The target is a bacterial polymerase beta nucleotidyltransferase domain-containing protein.

Target sequence: MELDTVTVTQRKEALERELHRIIATLIEQYKPEKIILFGSLATGRMHEWSDIDLLIIKETDKRPLDRPTDIMAMRNYPRIAMDIFIYTPQELAYLMKHGSQFIEEILEQGKVLYEKDNQGVASSSA

Starting nanobody, numbered sequentially along the chain: QVQLQESGGGVVGPGGSLRLACAFSGRISSVVAFAWFRQTPGEERDFVAAINVRDGSTSYGDFVEGRFTITRDNAKNTVNLQMNFLKPEDTADYYCAAVLPLSPLRFRNYWGQGTQVTVSS

All structures and binding effects described here are computed, not measured.

## Round 1: R54K

Arg54, in the binder's CDR2, forms a salt bridge with the target's Asp66 and leans against its like-charged Arg63. The binder bearing R54K is predicted to bind less well than the parent sequence, the best design so far, which is kept. Lysine retains the salt bridge and the nearby repulsion but loses the packing against Arg63. That small difference offers no firm explanation.

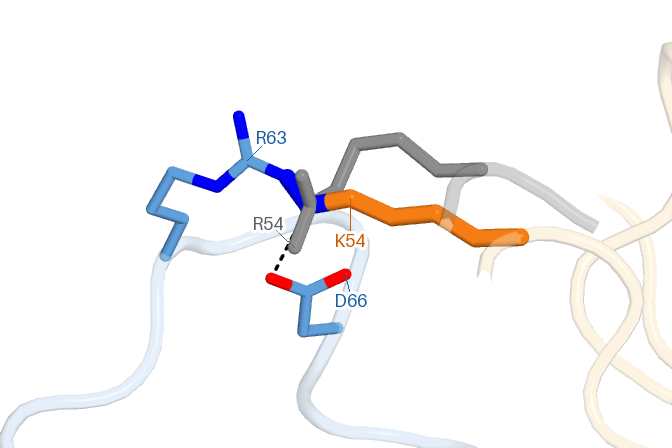
R54K beside Arg63 and Asp66, with the old side chain gray, the new one orange and target residues blue. Here and below, any dashes link polar atoms that lie close in one sampled model; the text counts only contacts that most of the models share.

## Round 2: R106P

Arg106, in CDR3, pairs with Asp83 and rests against Phe85, both on a target strand. R106P makes for a far worse predicted binder and is discarded. No reliable bound structure emerges. Proline cannot offer Asp83 a hydrogen bond, and its ring may distort the neighboring binder backbone that pairs with the strand.

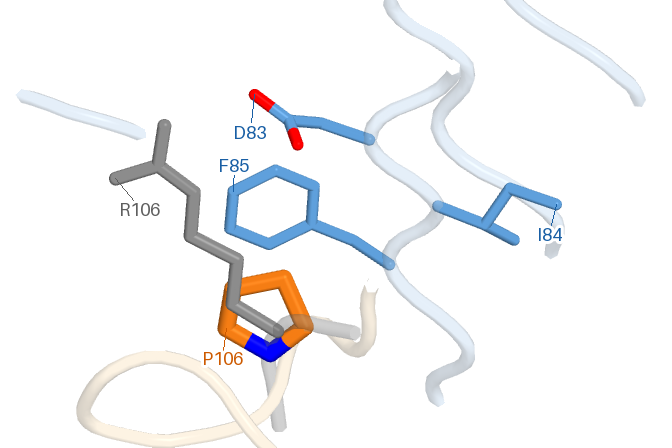
R106P with the target's Asp83, Ile84 and Phe85.

## Round 3: F107S

Phe107, in CDR3, contacts the target's Leu65, Pro68 and Ile86 and shares a backbone hydrogen bond with Ile84. If F107S is introduced, binding is expected to weaken, so phenylalanine stays. Serine keeps that bond and adds another to the Ile84 backbone, but of the nonpolar contacts only Pro68 remains. The extra bond probably cannot repay the lost hydrophobic burial.

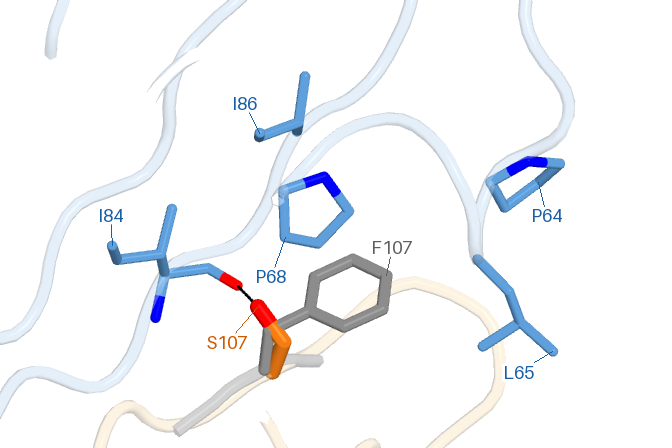
F107S among the target's Leu65, Pro68, Ile84 and Ile86.

## Round 4: V32I

Val32, in CDR1, touches Pro68 on a target helix. With V32I, predicted binding is essentially unaffected, and the parent sequence stands. The longer side chain also reaches the target's Leu65, but this added contact apparently contributes little.

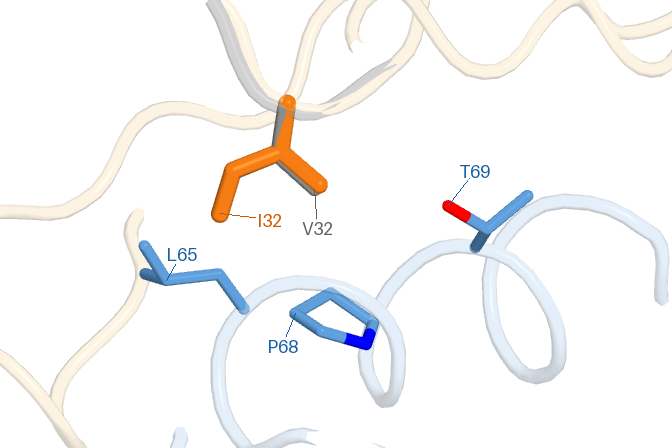
V32I near the target's Leu65, Pro68 and Thr69.

## Round 5: V99K

Val99, in CDR3, sits against the target's Pro68 and Met72. If you make V99K, predicted binding drops sharply, and the change is rejected. The complex can no longer be modelled with confidence. A long, charged side chain is likely hard to accommodate against this nonpolar helix face.

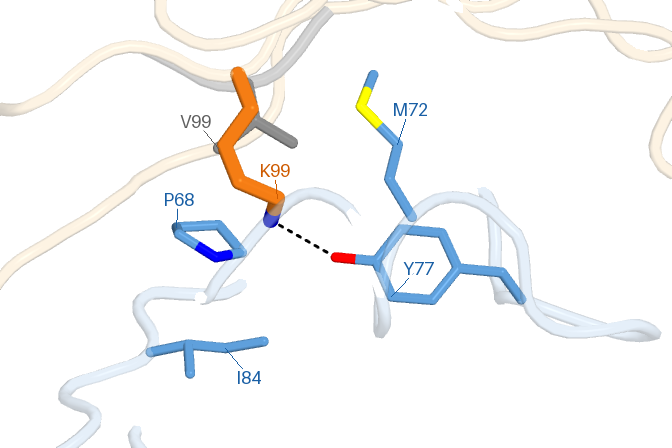
V99K with the target's Pro68, Met72, Tyr77 and Ile84.

## Round 6: R106M

The binder's Arg106 still engages the target's Asp83 and Phe85. The binder bearing R106M is predicted to hold the target less well than the parent sequence, so arginine remains. Methionine touches both residues but forms no salt bridge, and the binder's Val32, Ala33 and Asn52 lose contacts with the target helix. Asp83 seems to need a polar partner here.

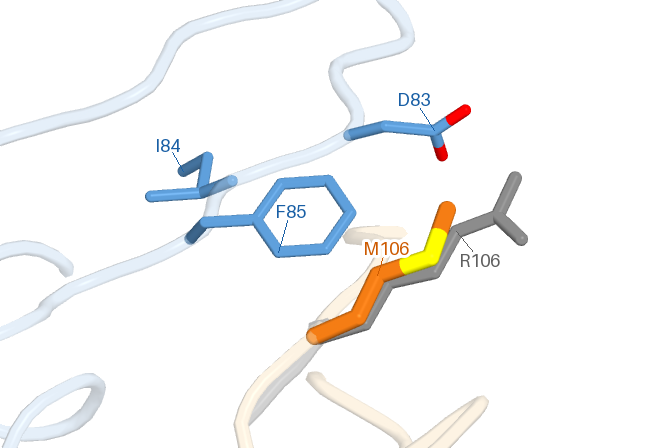
R106M against the target's Asp83, Ile84 and Phe85.

## Round 7: A35L

Ala35, in CDR1, lies against the target's Met72. A35L makes for a weaker predicted binder and is set aside. Leucine still meets Met72, as the binder's Phe37 and Asn109 now do, but Asn52 loses its hydrogen bond to the target's Thr69 and Phe107 parts from the target's Ile86. The added bulk may shift the binder out of its fit.

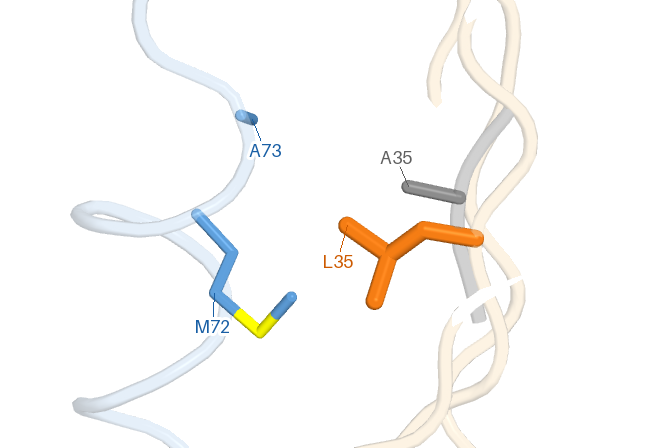
A35L next to the target's Met72 and Ala73.

## Round 8: A98Y

Ala98, in CDR3, only grazes the target's Met72. If A98Y is introduced, binding is predicted to weaken, so alanine is retained. Tyrosine makes no more than the same glancing contact, which leaves the loss unexplained.

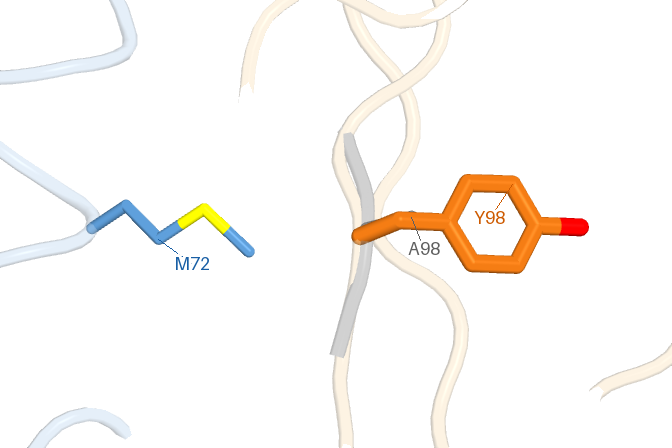
A98Y near the target's Met72.

## Round 9: F107Y+N109V

In CDR3, Phe107 contacts the target's Leu65, Pro68, Ile84 and Ile86, while Asn109 hydrogen-bonds to the target backbone at Ile80 and Met82. With F107Y+N109V, predicted binding suffers, and neither change is kept. Tyrosine trades contact with Leu65 for packing and a hydrogen bond at the target's Pro64. Valine touches the target's Tyr77 and bonds to Met82 through its backbone, but loses the Ile80 bond. Losing asparagine's amide may be costly, though the two effects cannot be separated.

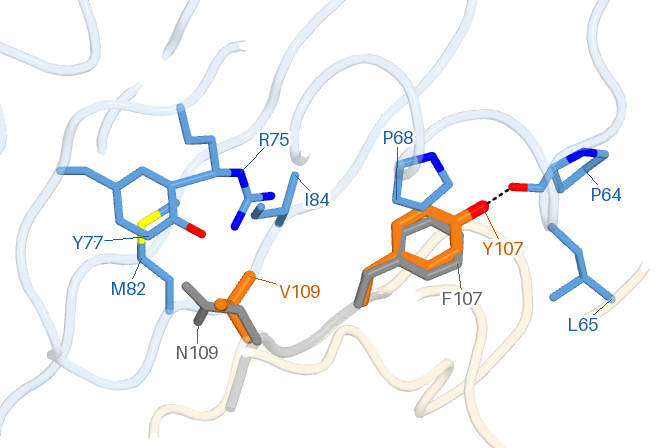
F107Y+N109V with the target's Pro64, Leu65, Pro68, Tyr77, Met82 and Ile84.

## Round 10: N109R

The binder's Asn109 reaches the target backbone at Ile80 and Met82, where a loop enters the strand. If you make N109R, expected binding falls steeply, and the parent sequence stands. No dependable binding arrangement is found. Arginine can donate hydrogen bonds, but it is probably too long to replace a compact amide here.

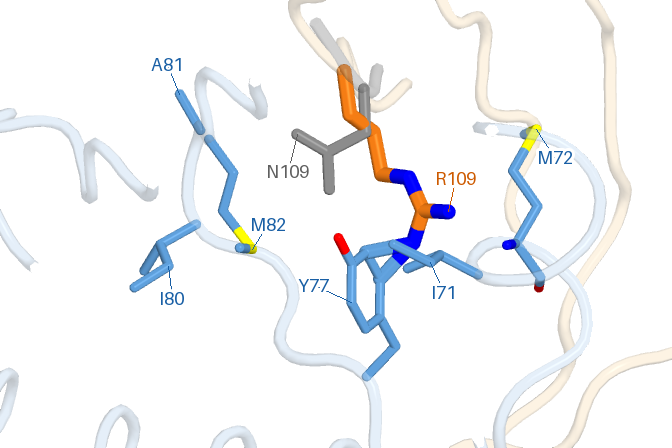
N109R amid the target's Met72, Tyr77, Ile80 and Met82.

## Round 11: R106H

The binder's Arg106 bridges to the target's Asp83 and lies against Phe85. The binder bearing R106H is predicted to bind better and becomes the parent sequence. Histidine hydrogen-bonds to Asp83 and fits against both residues, although the binder's Glu44 loses a hydrogen bond to the target's Asn76. Taken with proline and methionine, this suggests that the site favors a polar bond with close packing, and needs no salt bridge.

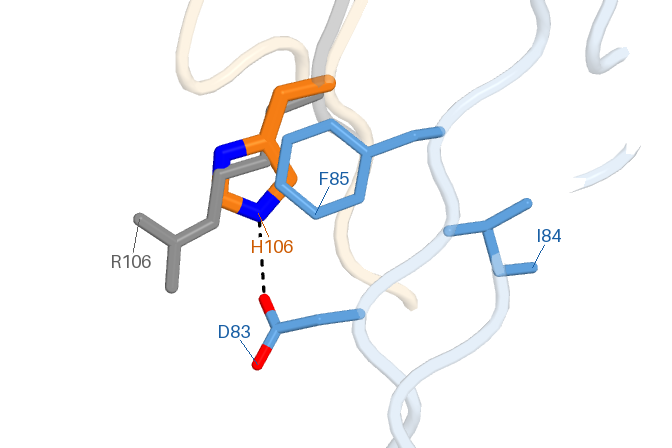
R106H with the target's Asp83, Ile84 and Phe85.

## Round 12: L105I

Leu105, in CDR3, touches the target's Pro64 and Tyr87 and now shares a backbone hydrogen bond with Ile86. L105I leaves predicted binding about the same and is not adopted. Isoleucine keeps Tyr87 and gains the target's Phe85, but loses Pro64 and the backbone bond. The gain and losses may roughly cancel.

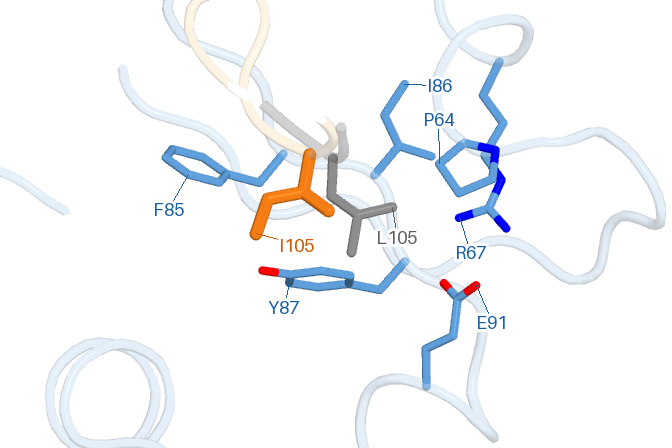
L105I near the target's Pro64, Phe85, Ile86 and Tyr87.

## Round 13: N109L

In the current parent sequence, Asn109 hydrogen-bonds to the target's Tyr77, Ile80 and Met82 and touches Ala81. If N109L is introduced, binding is expected to weaken, so asparagine stays. Leucine nestles among the target's Met72, Tyr77, Met82 and Ile84, but keeps only the backbone-to-backbone bond with Met82. Nonpolar packing apparently cannot replace the amide's hydrogen bonds.

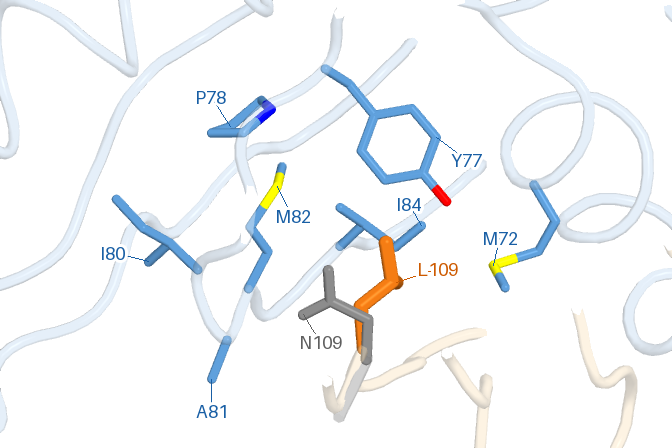
N109L among the target's Met72, Tyr77, Ile80, Met82 and Ile84.

## Round 14: L105Y

The binder's Leu105 contacts the target's Pro64 and Tyr87 and bonds to the Ile86 backbone. With L105Y, predicted binding improves, and the change joins R106H in the parent sequence. Tyrosine preserves all these contacts and extends to the target's Glu91. Its ring likely covers more surface while keeping the backbone pairing that isoleucine lost.

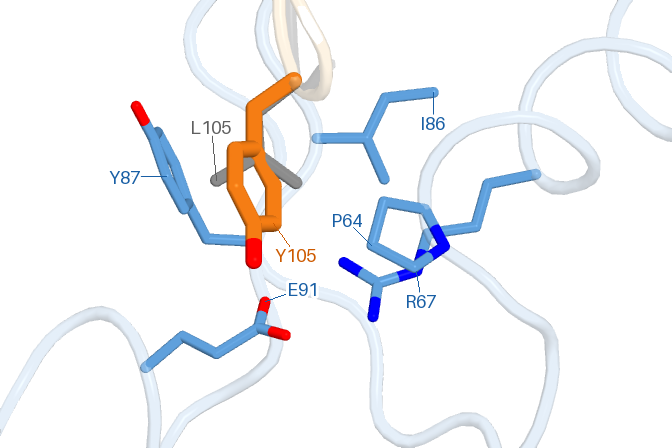
L105Y with the target's Pro64, Ile86, Tyr87 and Glu91.

## Round 15: A35R

The binder's Ala35 still faces the target's Met72. If you make A35R, predicted binding goes down, and the change is dropped. Arginine hydrogen-bonds to the target backbone at Ile71 and Met72 and reaches Tyr77. However, the binder's Ala33 loses the target's Thr69, and its Glu44 and Arg45 lose the target's Asn76. As with leucine, a large side chain seems to displace surrounding contacts.

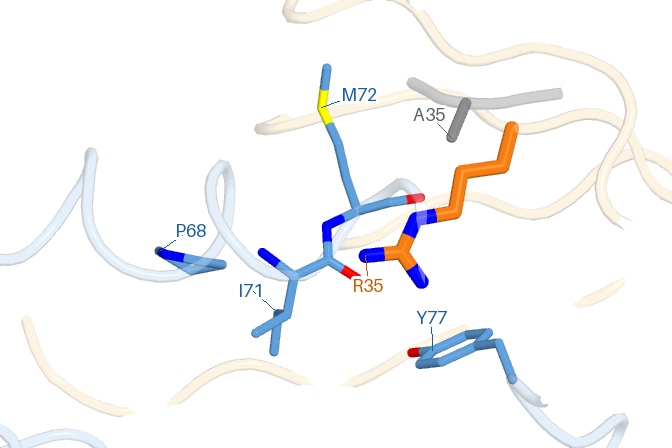
A35R near the target's Ile71, Met72 and Tyr77.

## Round 16: A35S+V99A

The binder's Ala35 and Val99 both touch the target's Met72, and Val99 also meets Pro68. A35S+V99A makes for a better predicted binder, and both changes enter the parent sequence. Serine stays against Met72 and hydrogen-bonds to its backbone, while alanine keeps Met72 but releases Pro68. The binder's Val32 gains the target's Leu65, and Phe107 exchanges Leu65 for the target's Ile71. Small side chains may let the helix settle more snugly, but neither change can be credited alone.

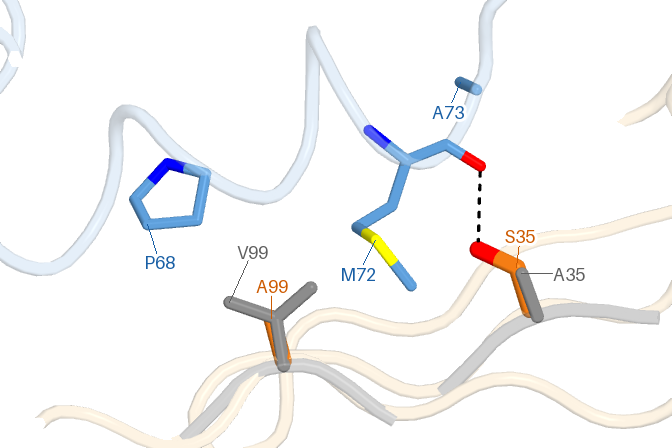
A35S+V99A beside the target's Pro68, Met72 and Ala73.

## Round 17: R54G

The binder's Arg54 pairs with the target's Asp66 while lying near its Arg63. The binder bearing R54G is predicted to bind about as well as the parent sequence, which is retained. Glycine makes no lasting target contact. Removing an attraction and a repulsion together may balance out, whereas lysine kept both.

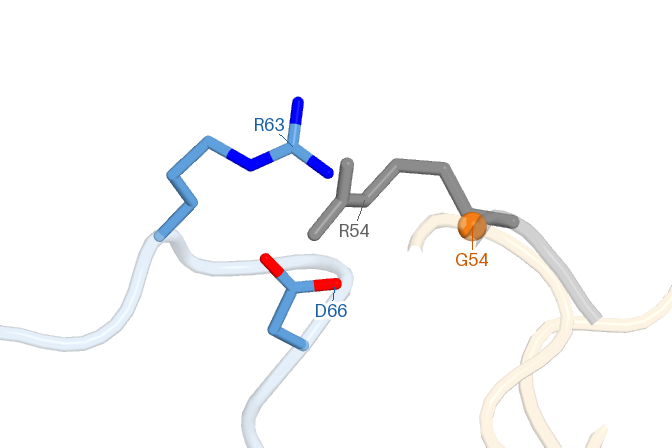
R54G near the target's Arg63 and Asp66.

## What the target wants

The best design carries A35S+V99A+L105Y+R106H. It has a confidently modelled interface and is predicted to bind far better than the starting nanobody.

Final sequence: QVQLQESGGGVVGPGGSLRLACAFSGRISSVVAFSWFRQTPGEERDFVAAINVRDGSTSYGDFVEGRFTITRDNAKNTVNLQMNFLKPEDTADYYCAAALPLSPYHFRNYWGQGTQVTVSS

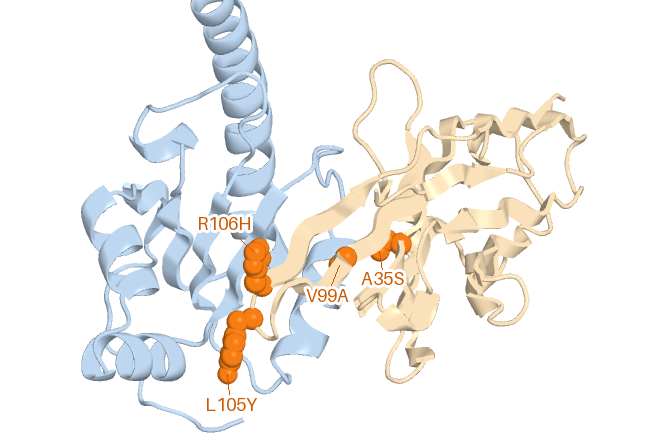
The final complex, with the target pale blue, the binder pale orange and the changed side chains as orange spheres.

The predictions favor a CDR3 whose residues 105, 107 and 109 pair with the target backbone at Ile86, Ile84 and Met82. Along this stretch they favor tyrosine at 105 to span the target's Pro64, Tyr87 and Glu91, histidine at 106 to bond with Asp83, hydrophobic phenylalanine at 107, and asparagine's compact amide at 109. The binder's Arg108, never varied, forms salt bridges with the target's Asp51 and Asp83.

Facing the target's Met72, small side chains are favored, with serine at 35 and alanine at 99 working best as a pair. The binder's Asn52 bonds to the target's Asp66 and Thr69, and framework residues Phe37, Arg45, Phe47 and Trp111 cover the target from Ala73 to Ile80, though these also go untested. Position 32 tolerates isoleucine, and position 54 glycine but not lysine.

The predictions argue against bulk at binder positions 35 and 98, long charged side chains at 99 and 109, proline or methionine at 106, and giving up the ring at 107 or the amide at 109. New contacts tend to help only when the existing packing and hydrogen bonds largely survive.